# Fitting a nanobody to a bacterial sulfurtransferase

How does a binder grip a surface where aromatic rings, charged groups and exposed backbone lie side by side? Rings invite nonpolar contact, while polar groups need partners to repay the water they lose. This is the problem posed by a patch of helix, strand and loop on a sulfurtransferase from Bacillaceae.

The target sequence: MNFFCGLAVIILFISIYRRYFPVMGVPRAQHNQANNSAVIVDVRDYTMSSNSPVEGSVDLPVAYLTRQFRDISEKQVHLIVSDKLERNLGVRILQHNGFTVVGYTCMK

The starting nanobody, 116 residues long: EVQLVESGGGLVQAGGSLGLSCSASGLTDSISYMGWYRQAPGKQREFVARIFSDGNTIYADTVKGRFTISRDNAKNTVYLQMNSLKPEDTAVYYCSSNLVGRGPYWGQGTLVTVSS

Numbering runs sequentially along each chain and follows no antibody scheme. All structures and changes in binding here are computed, with none measured. Each step alters the incumbent, the best design so far, and is judged against it.

## The binding loops

What happens with leucine in place of the binder's Ser32 and arginine in place of Pro104? The serine, in CDR1, has no lasting target contact; the proline, in CDR3, rests against the target's Pro53. The calculation strongly disfavors the pair. No reliable binding arrangement emerges, and we cannot yet apportion the blame.

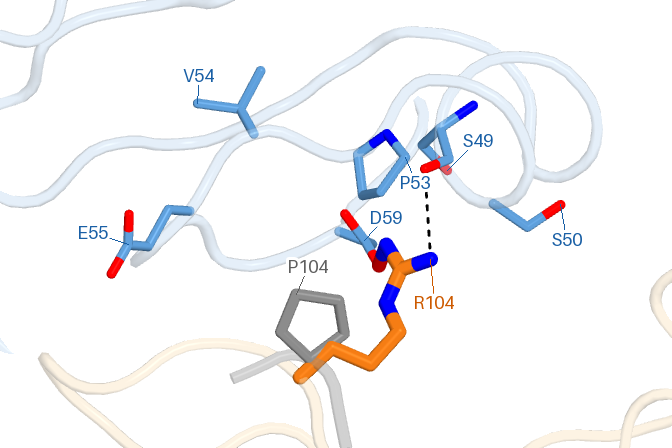
Arginine in place of binder Pro104, near target Ser50, Pro53 and Asp59, with the old side chain gray, the new one orange and the target's residues blue. Only one of the repeated predictions is pictured each time, with dashes for its possible hydrogen bonds; only those that persist from model to model count as bonds in the text.

What about threonine in place of Ser53, a CDR2 residue that hydrogen-bonds to the target's Asp71? The calculation sees little difference, so serine stays. Threonine only grazes Asp71, but new hydrogen bonds, from binder Phe47's backbone to target Thr47 and from binder Asp54 to target Gln68, may compensate.

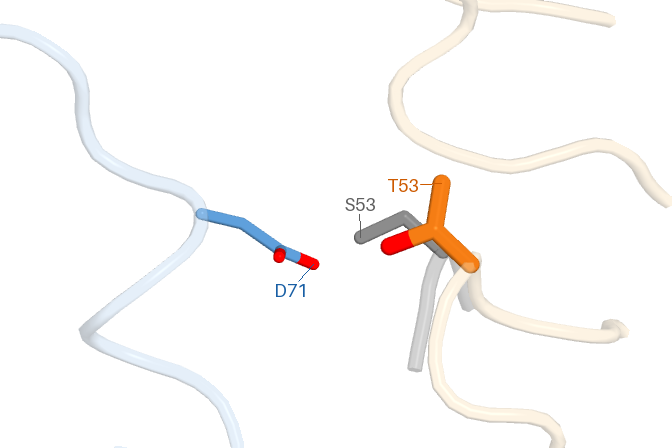
Threonine in place of binder Ser53, beside target Asp71.

Does leucine in place of the binder's Ser32, which has no regular partner, matter on its own? It is expected to hurt. Again the complex cannot be placed with confidence. Contacts offer no explanation, though the larger side chain might disturb CDR1's shape.

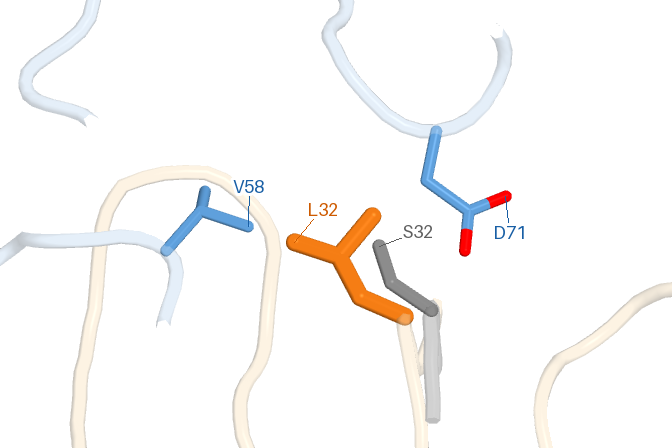
Leucine in place of binder Ser32, with target Val58 and Asp71.

Now consider valine in place of Arg50 in CDR2. The arginine lies against the target's Tyr46, forms a salt bridge with Asp59 and hydrogen-bonds to its backbone. What does the exchange do? It is favored by the calculation, and Val50 enters the incumbent. Valine keeps only the Tyr46 contact, while binder Ile58 now reaches that ring and binder Phe47's backbone bonds to target Thr47. Perhaps a compact nonpolar group allows a closer fit, and the salt bridge never repaid the cost of stripping water from its charges.

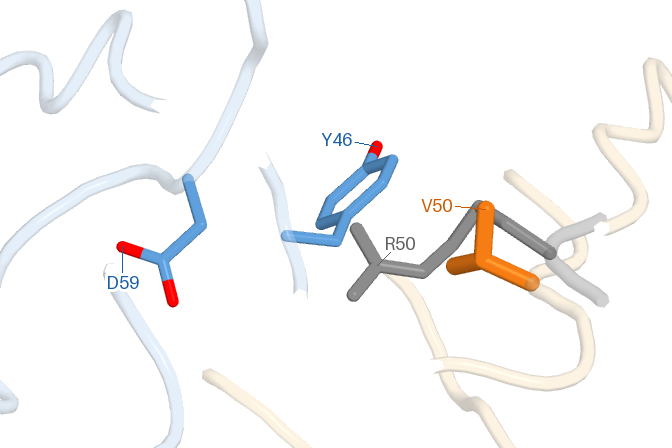
Valine in place of binder Arg50, with target Tyr46 and Asp59.

## The aromatic patch and the neighboring strand

What follows from arginine in place of the binder's Tyr33 and threonine in place of Phe52? The CDR1 tyrosine touches and hydrogen-bonds to target Asp59; the CDR2 phenylalanine covers target Leu60 and Gln68. The predicted result is a draw, and neither is kept. Arg33 makes a salt bridge with Asp59, which binder Asn98 also bonds to, while Thr52 retains only Gln68. CDR3 loses bonds to the backbone of target Gly56 and Ser57, so gains and losses plausibly cancel.

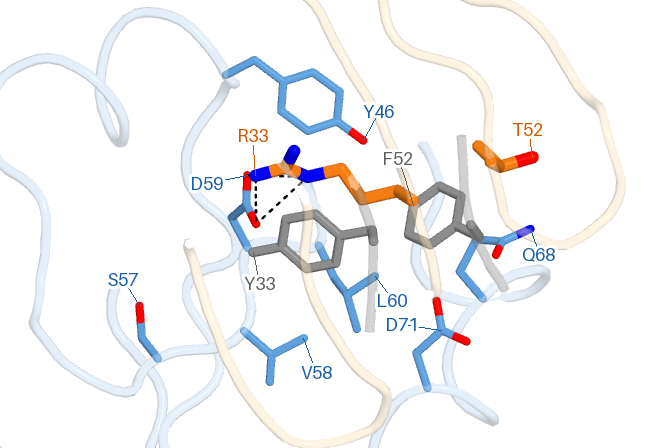
Arginine in place of binder Tyr33 and threonine in place of Phe52, with target Asp59, Leu60 and Gln68.

How does the binder take to methionine in place of Ile58 and serine in place of Asn98? The isoleucine, in CDR2, touches target Tyr46 and Tyr64; the asparagine, in CDR3, bonds to the backbone of target Ser57. Together they are disfavored by the calculation. Ser98 preserves that bond, but Met58 keeps only Tyr64. The lost ring contact is a suspect, although this step cannot separate the replacements.

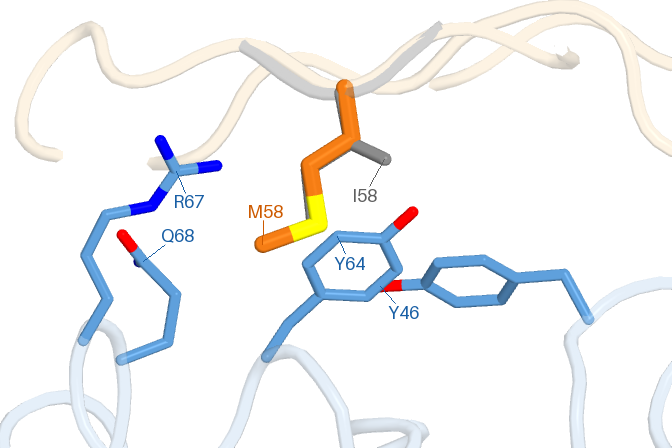
Methionine in place of binder Ile58, with target Tyr46 and Tyr64.

Can aspartate serve in place of the binder's Phe52, against the target's Leu60 and Gln68? It is expected to hurt badly, and the model settles on no trustworthy complex. Threonine was tolerated here alongside Arg33, so losing the ring may be only part of the trouble. A negative charge beside leucine, with target Asp71 nearby, probably adds to it.

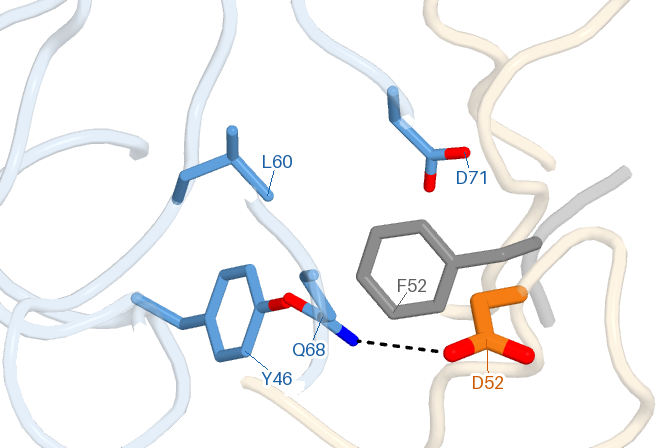
Aspartate in place of binder Phe52, with target Leu60, Gln68 and Asp71.

And tyrosine in place of the binder's Ile58, which touches target Tyr46 and Tyr64? The calculation favors it, and Tyr58 is carried forward. It gives up Tyr46, but lies against Tyr64 and Gln68 and hydrogen-bonds to the latter, while binder Asn56 bonds to target Arg67. A ring bearing a hydroxyl seems to suit this partly aromatic, partly polar helix, enough to outweigh CDR3's lost bonds to the backbone of target Gly56 and Ser57. Losing Tyr46 contact at this position is evidently affordable.

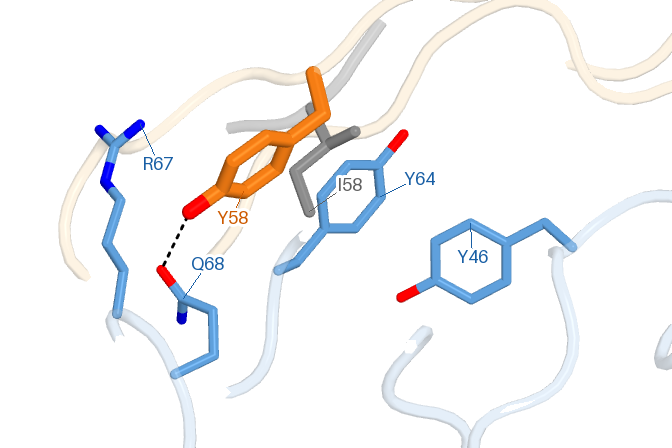
Tyrosine in place of binder Ile58, with target Tyr46, Tyr64, Arg67 and Gln68.

## The polar margins

What comes of tyrosine in place of the binder's Asn98, now hydrogen-bonded to target Asp59? Predicted binding hardly moves, and asparagine remains. Tyr98 bonds to the backbone of target Ser57 instead, apparently an even trade.

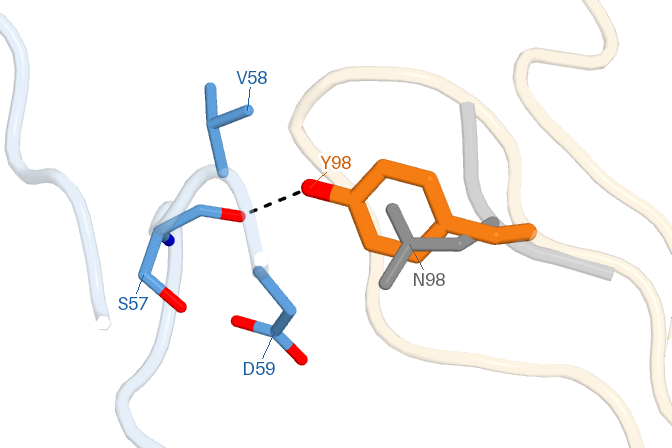
Tyrosine in place of binder Asn98, with target Ser57, Val58 and Asp59.

How about tyrosine in place of Asp54, the CDR2 residue that hydrogen-bonds to target Gln68? This replacement is expected to hurt. The ring leans on target Arg70, but the Gln68 bond goes, as does the one between binder Asn56 and target Arg67. CDR3 regains contact with target Ser57 and Pro53, yet the polar links to the helix seem to be worth more.

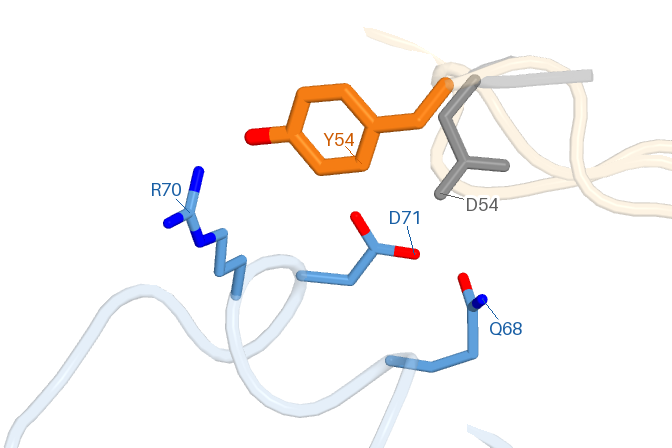
Tyrosine in place of binder Asp54, with target Gln68, Arg70 and Asp71.

Does serine in place of the binder's Asn98, the partner of target Asp59, matter when made alone? The calculation is indifferent, and the incumbent stands. Serine finds no consistent partner, which suggests the asparagine's bond adds little. It also points toward methionine in the earlier pair, though the surrounding design has since changed.

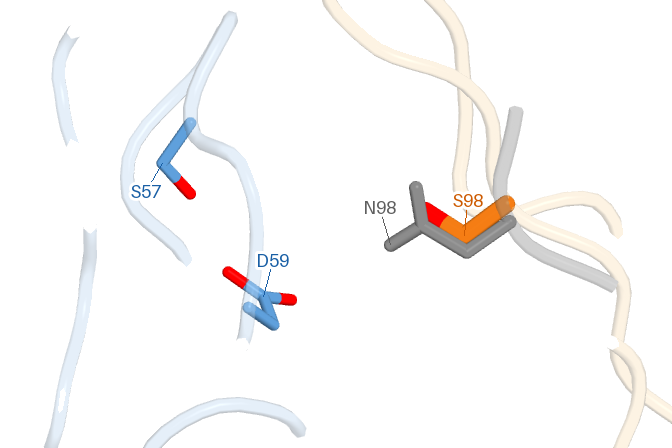
Serine in place of binder Asn98, with target Ser57 and Asp59.

What would glutamate do in place of the binder's Tyr33, which touches target Asp59 and bonds to its backbone? It is disfavored by the calculation. Two negative charges now sit close together, and their repulsion is the likely cause, even though binder Asn98 recovers its bond to target Ser57's backbone.

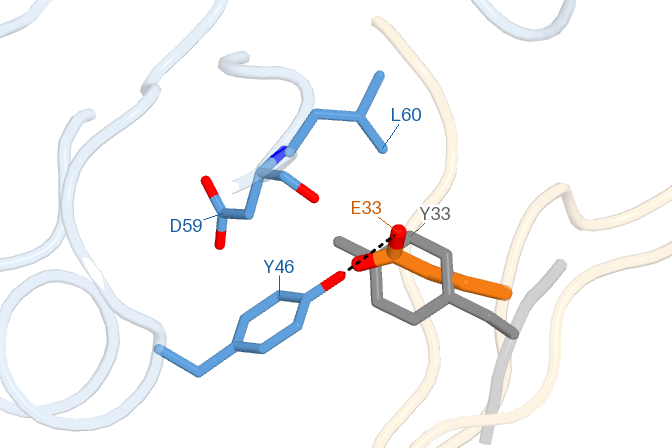
Glutamate in place of binder Tyr33, with target Tyr46, Asp59 and Leu60.

## CDR2 and its neighbors

Take asparagine in place of the binder's Tyr58 and serine in place of Tyr59. The first tyrosine engages target Tyr64 and Gln68, while the second only brushes Tyr64. How does the pair fare? It is expected to hurt greatly. Asn58 keeps Tyr64 but loses Gln68, binder Asn56 loses its own bond to Gln68, and Ser59 has no stable contact. New contacts elsewhere, including binder Ser53's bond to target Asp71, do not rescue it. A weaker hold on the helix may be responsible, or Tyr59 may support the nanobody's fold.

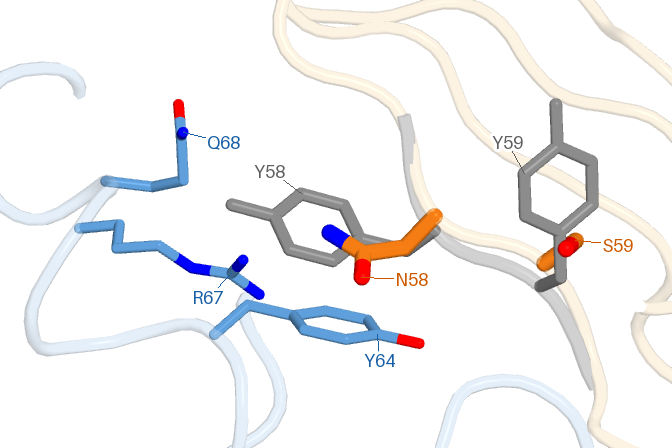
Asparagine in place of binder Tyr58 and serine in place of Tyr59, with target Tyr64, Arg67 and Gln68.

What of serine in place of the binder's Phe52, which covers target Leu60 and Gln68, with isoleucine in place of Tyr59, at the fringe of target Tyr64? The calculation comes down heavily against them. With no dependable model of the complex, we can only suspect that losing both rings costs contact surface or loop support.

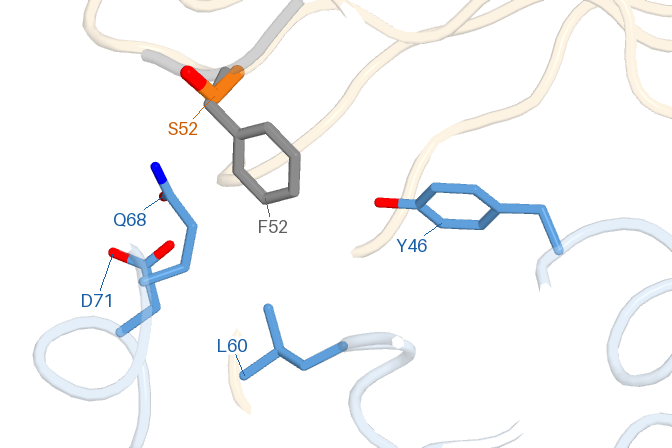
Serine in place of binder Phe52, with target Tyr46, Leu60 and Gln68.

Suppose we put leucine in place of the binder's Tyr58, partner to target Tyr64 and Gln68, and aspartate in place of Asn98, partner to target Asp59. What then? The combination is strongly disfavored by the calculation, and its position on the target is uncertain. Leucine cannot make tyrosine's hydrogen bond, and aspartate could repel Asp59; either or both may matter.

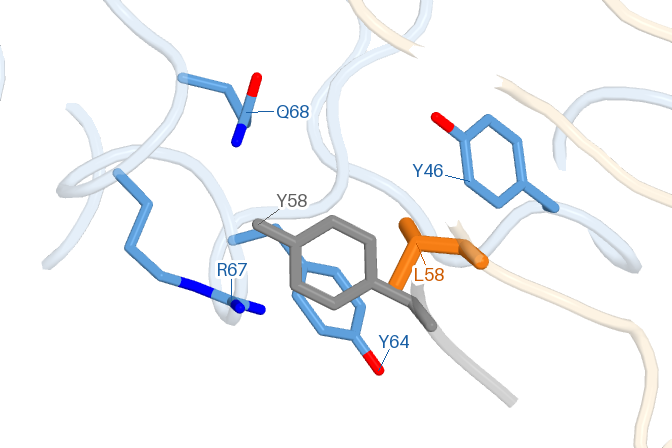
Leucine in place of binder Tyr58, with target Tyr64 and Gln68.

What happens with isoleucine in place of the binder's Tyr33 and lysine in place of Pro104? The tyrosine touches target Asp59 and bonds to its backbone; the proline by now has no persistent contact. The pair is expected to help, and both join the incumbent. Ile33 lightly skims target Tyr46, Val58, Asp59 and Asp71, while Lys104 forms a salt bridge with Asp59. Binder Asn98 bonds to the backbone of target Ser57 and Asp59, and binder Ser53 to target Asp71, though binder Asn56 releases target Gln68. The smaller isoleucine may make room for new partners around Asp59, but neither replacement can claim the gain alone.

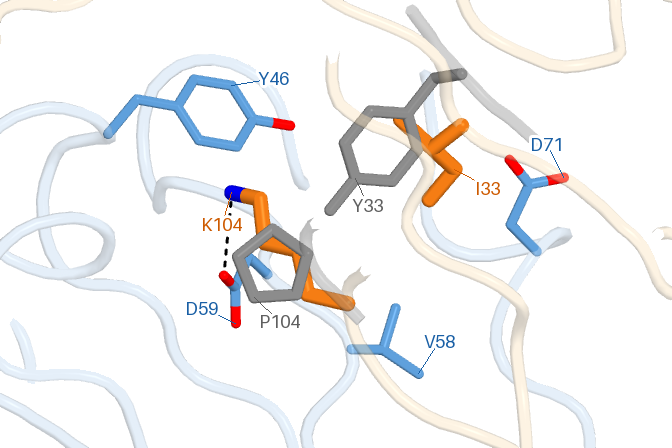
Isoleucine in place of binder Tyr33 and lysine in place of Pro104, with target Tyr46, Val58, Asp59 and Asp71.

How does the binder respond to asparagine in place of Tyr58, which holds target Tyr64 and Gln68, and glutamine in place of Lys104, which pairs with target Asp59? The calculation disfavors the change. Asn58 retains only Tyr64, and neutral Gln104 scarcely reaches Asp59. Binder Ile33 gains contact with target Leu60, presumably too little to offset the combined losses.

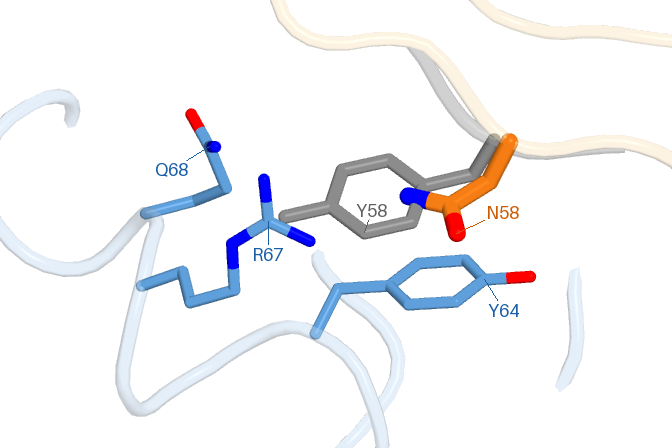
Asparagine in place of binder Tyr58, with target Tyr64, Arg67 and Gln68.

## The whole interface

The best design carries Ile33, Val50, Tyr58 and Lys104. It is strongly favored over the start by the calculation, and its interface is modelled with confidence.

Its sequence: EVQLVESGGGLVQAGGSLGLSCSASGLTDSISIMGWYRQAPGKQREFVAVIFSDGNTYYADTVKGRFTISRDNAKNTVYLQMNSLKPEDTAVYYCSSNLVGRGKYWGQGTLVTVSS

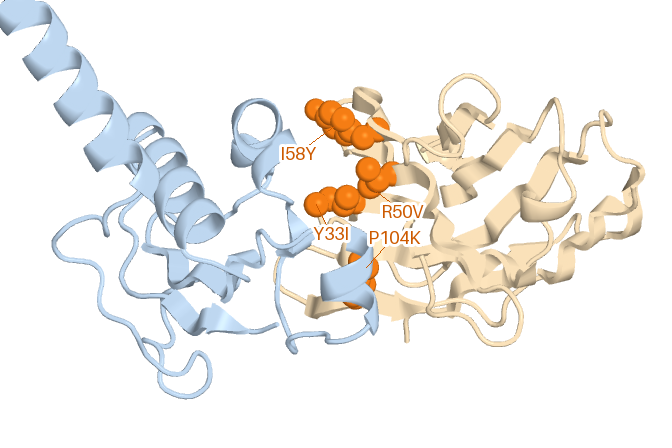
The final complex, with the target pale blue, the binder pale orange and the side chains that differ from the start as orange spheres.

So what does this target want? Around its Tyr46, the predictions favor compact, nonpolar valine at binder position 50, alongside the framework's Tyr37 and Phe47, which were never varied. Across target Leu60, Tyr64 and Gln68, they favor aromatic side chains: phenylalanine at binder position 52, and at 58 a tyrosine that can also hydrogen-bond. Small polar binder residues, Ser53, Asp54 and Asn56, suit the helix bearing target Arg67, Gln68 and Asp71.

For target Asp59, the predictions favor a positive charge from binder position 104, tested as lysine together with isoleucine at 33, over the original arginine at 50. Binder position 98 tolerates several neutral side chains able to hydrogen-bond. The calculations argue against acidic residues at binder positions 33 and 52, leucine at 32 and tyrosine at 54, and they disfavor every combination tried that removes Tyr58 or Tyr59.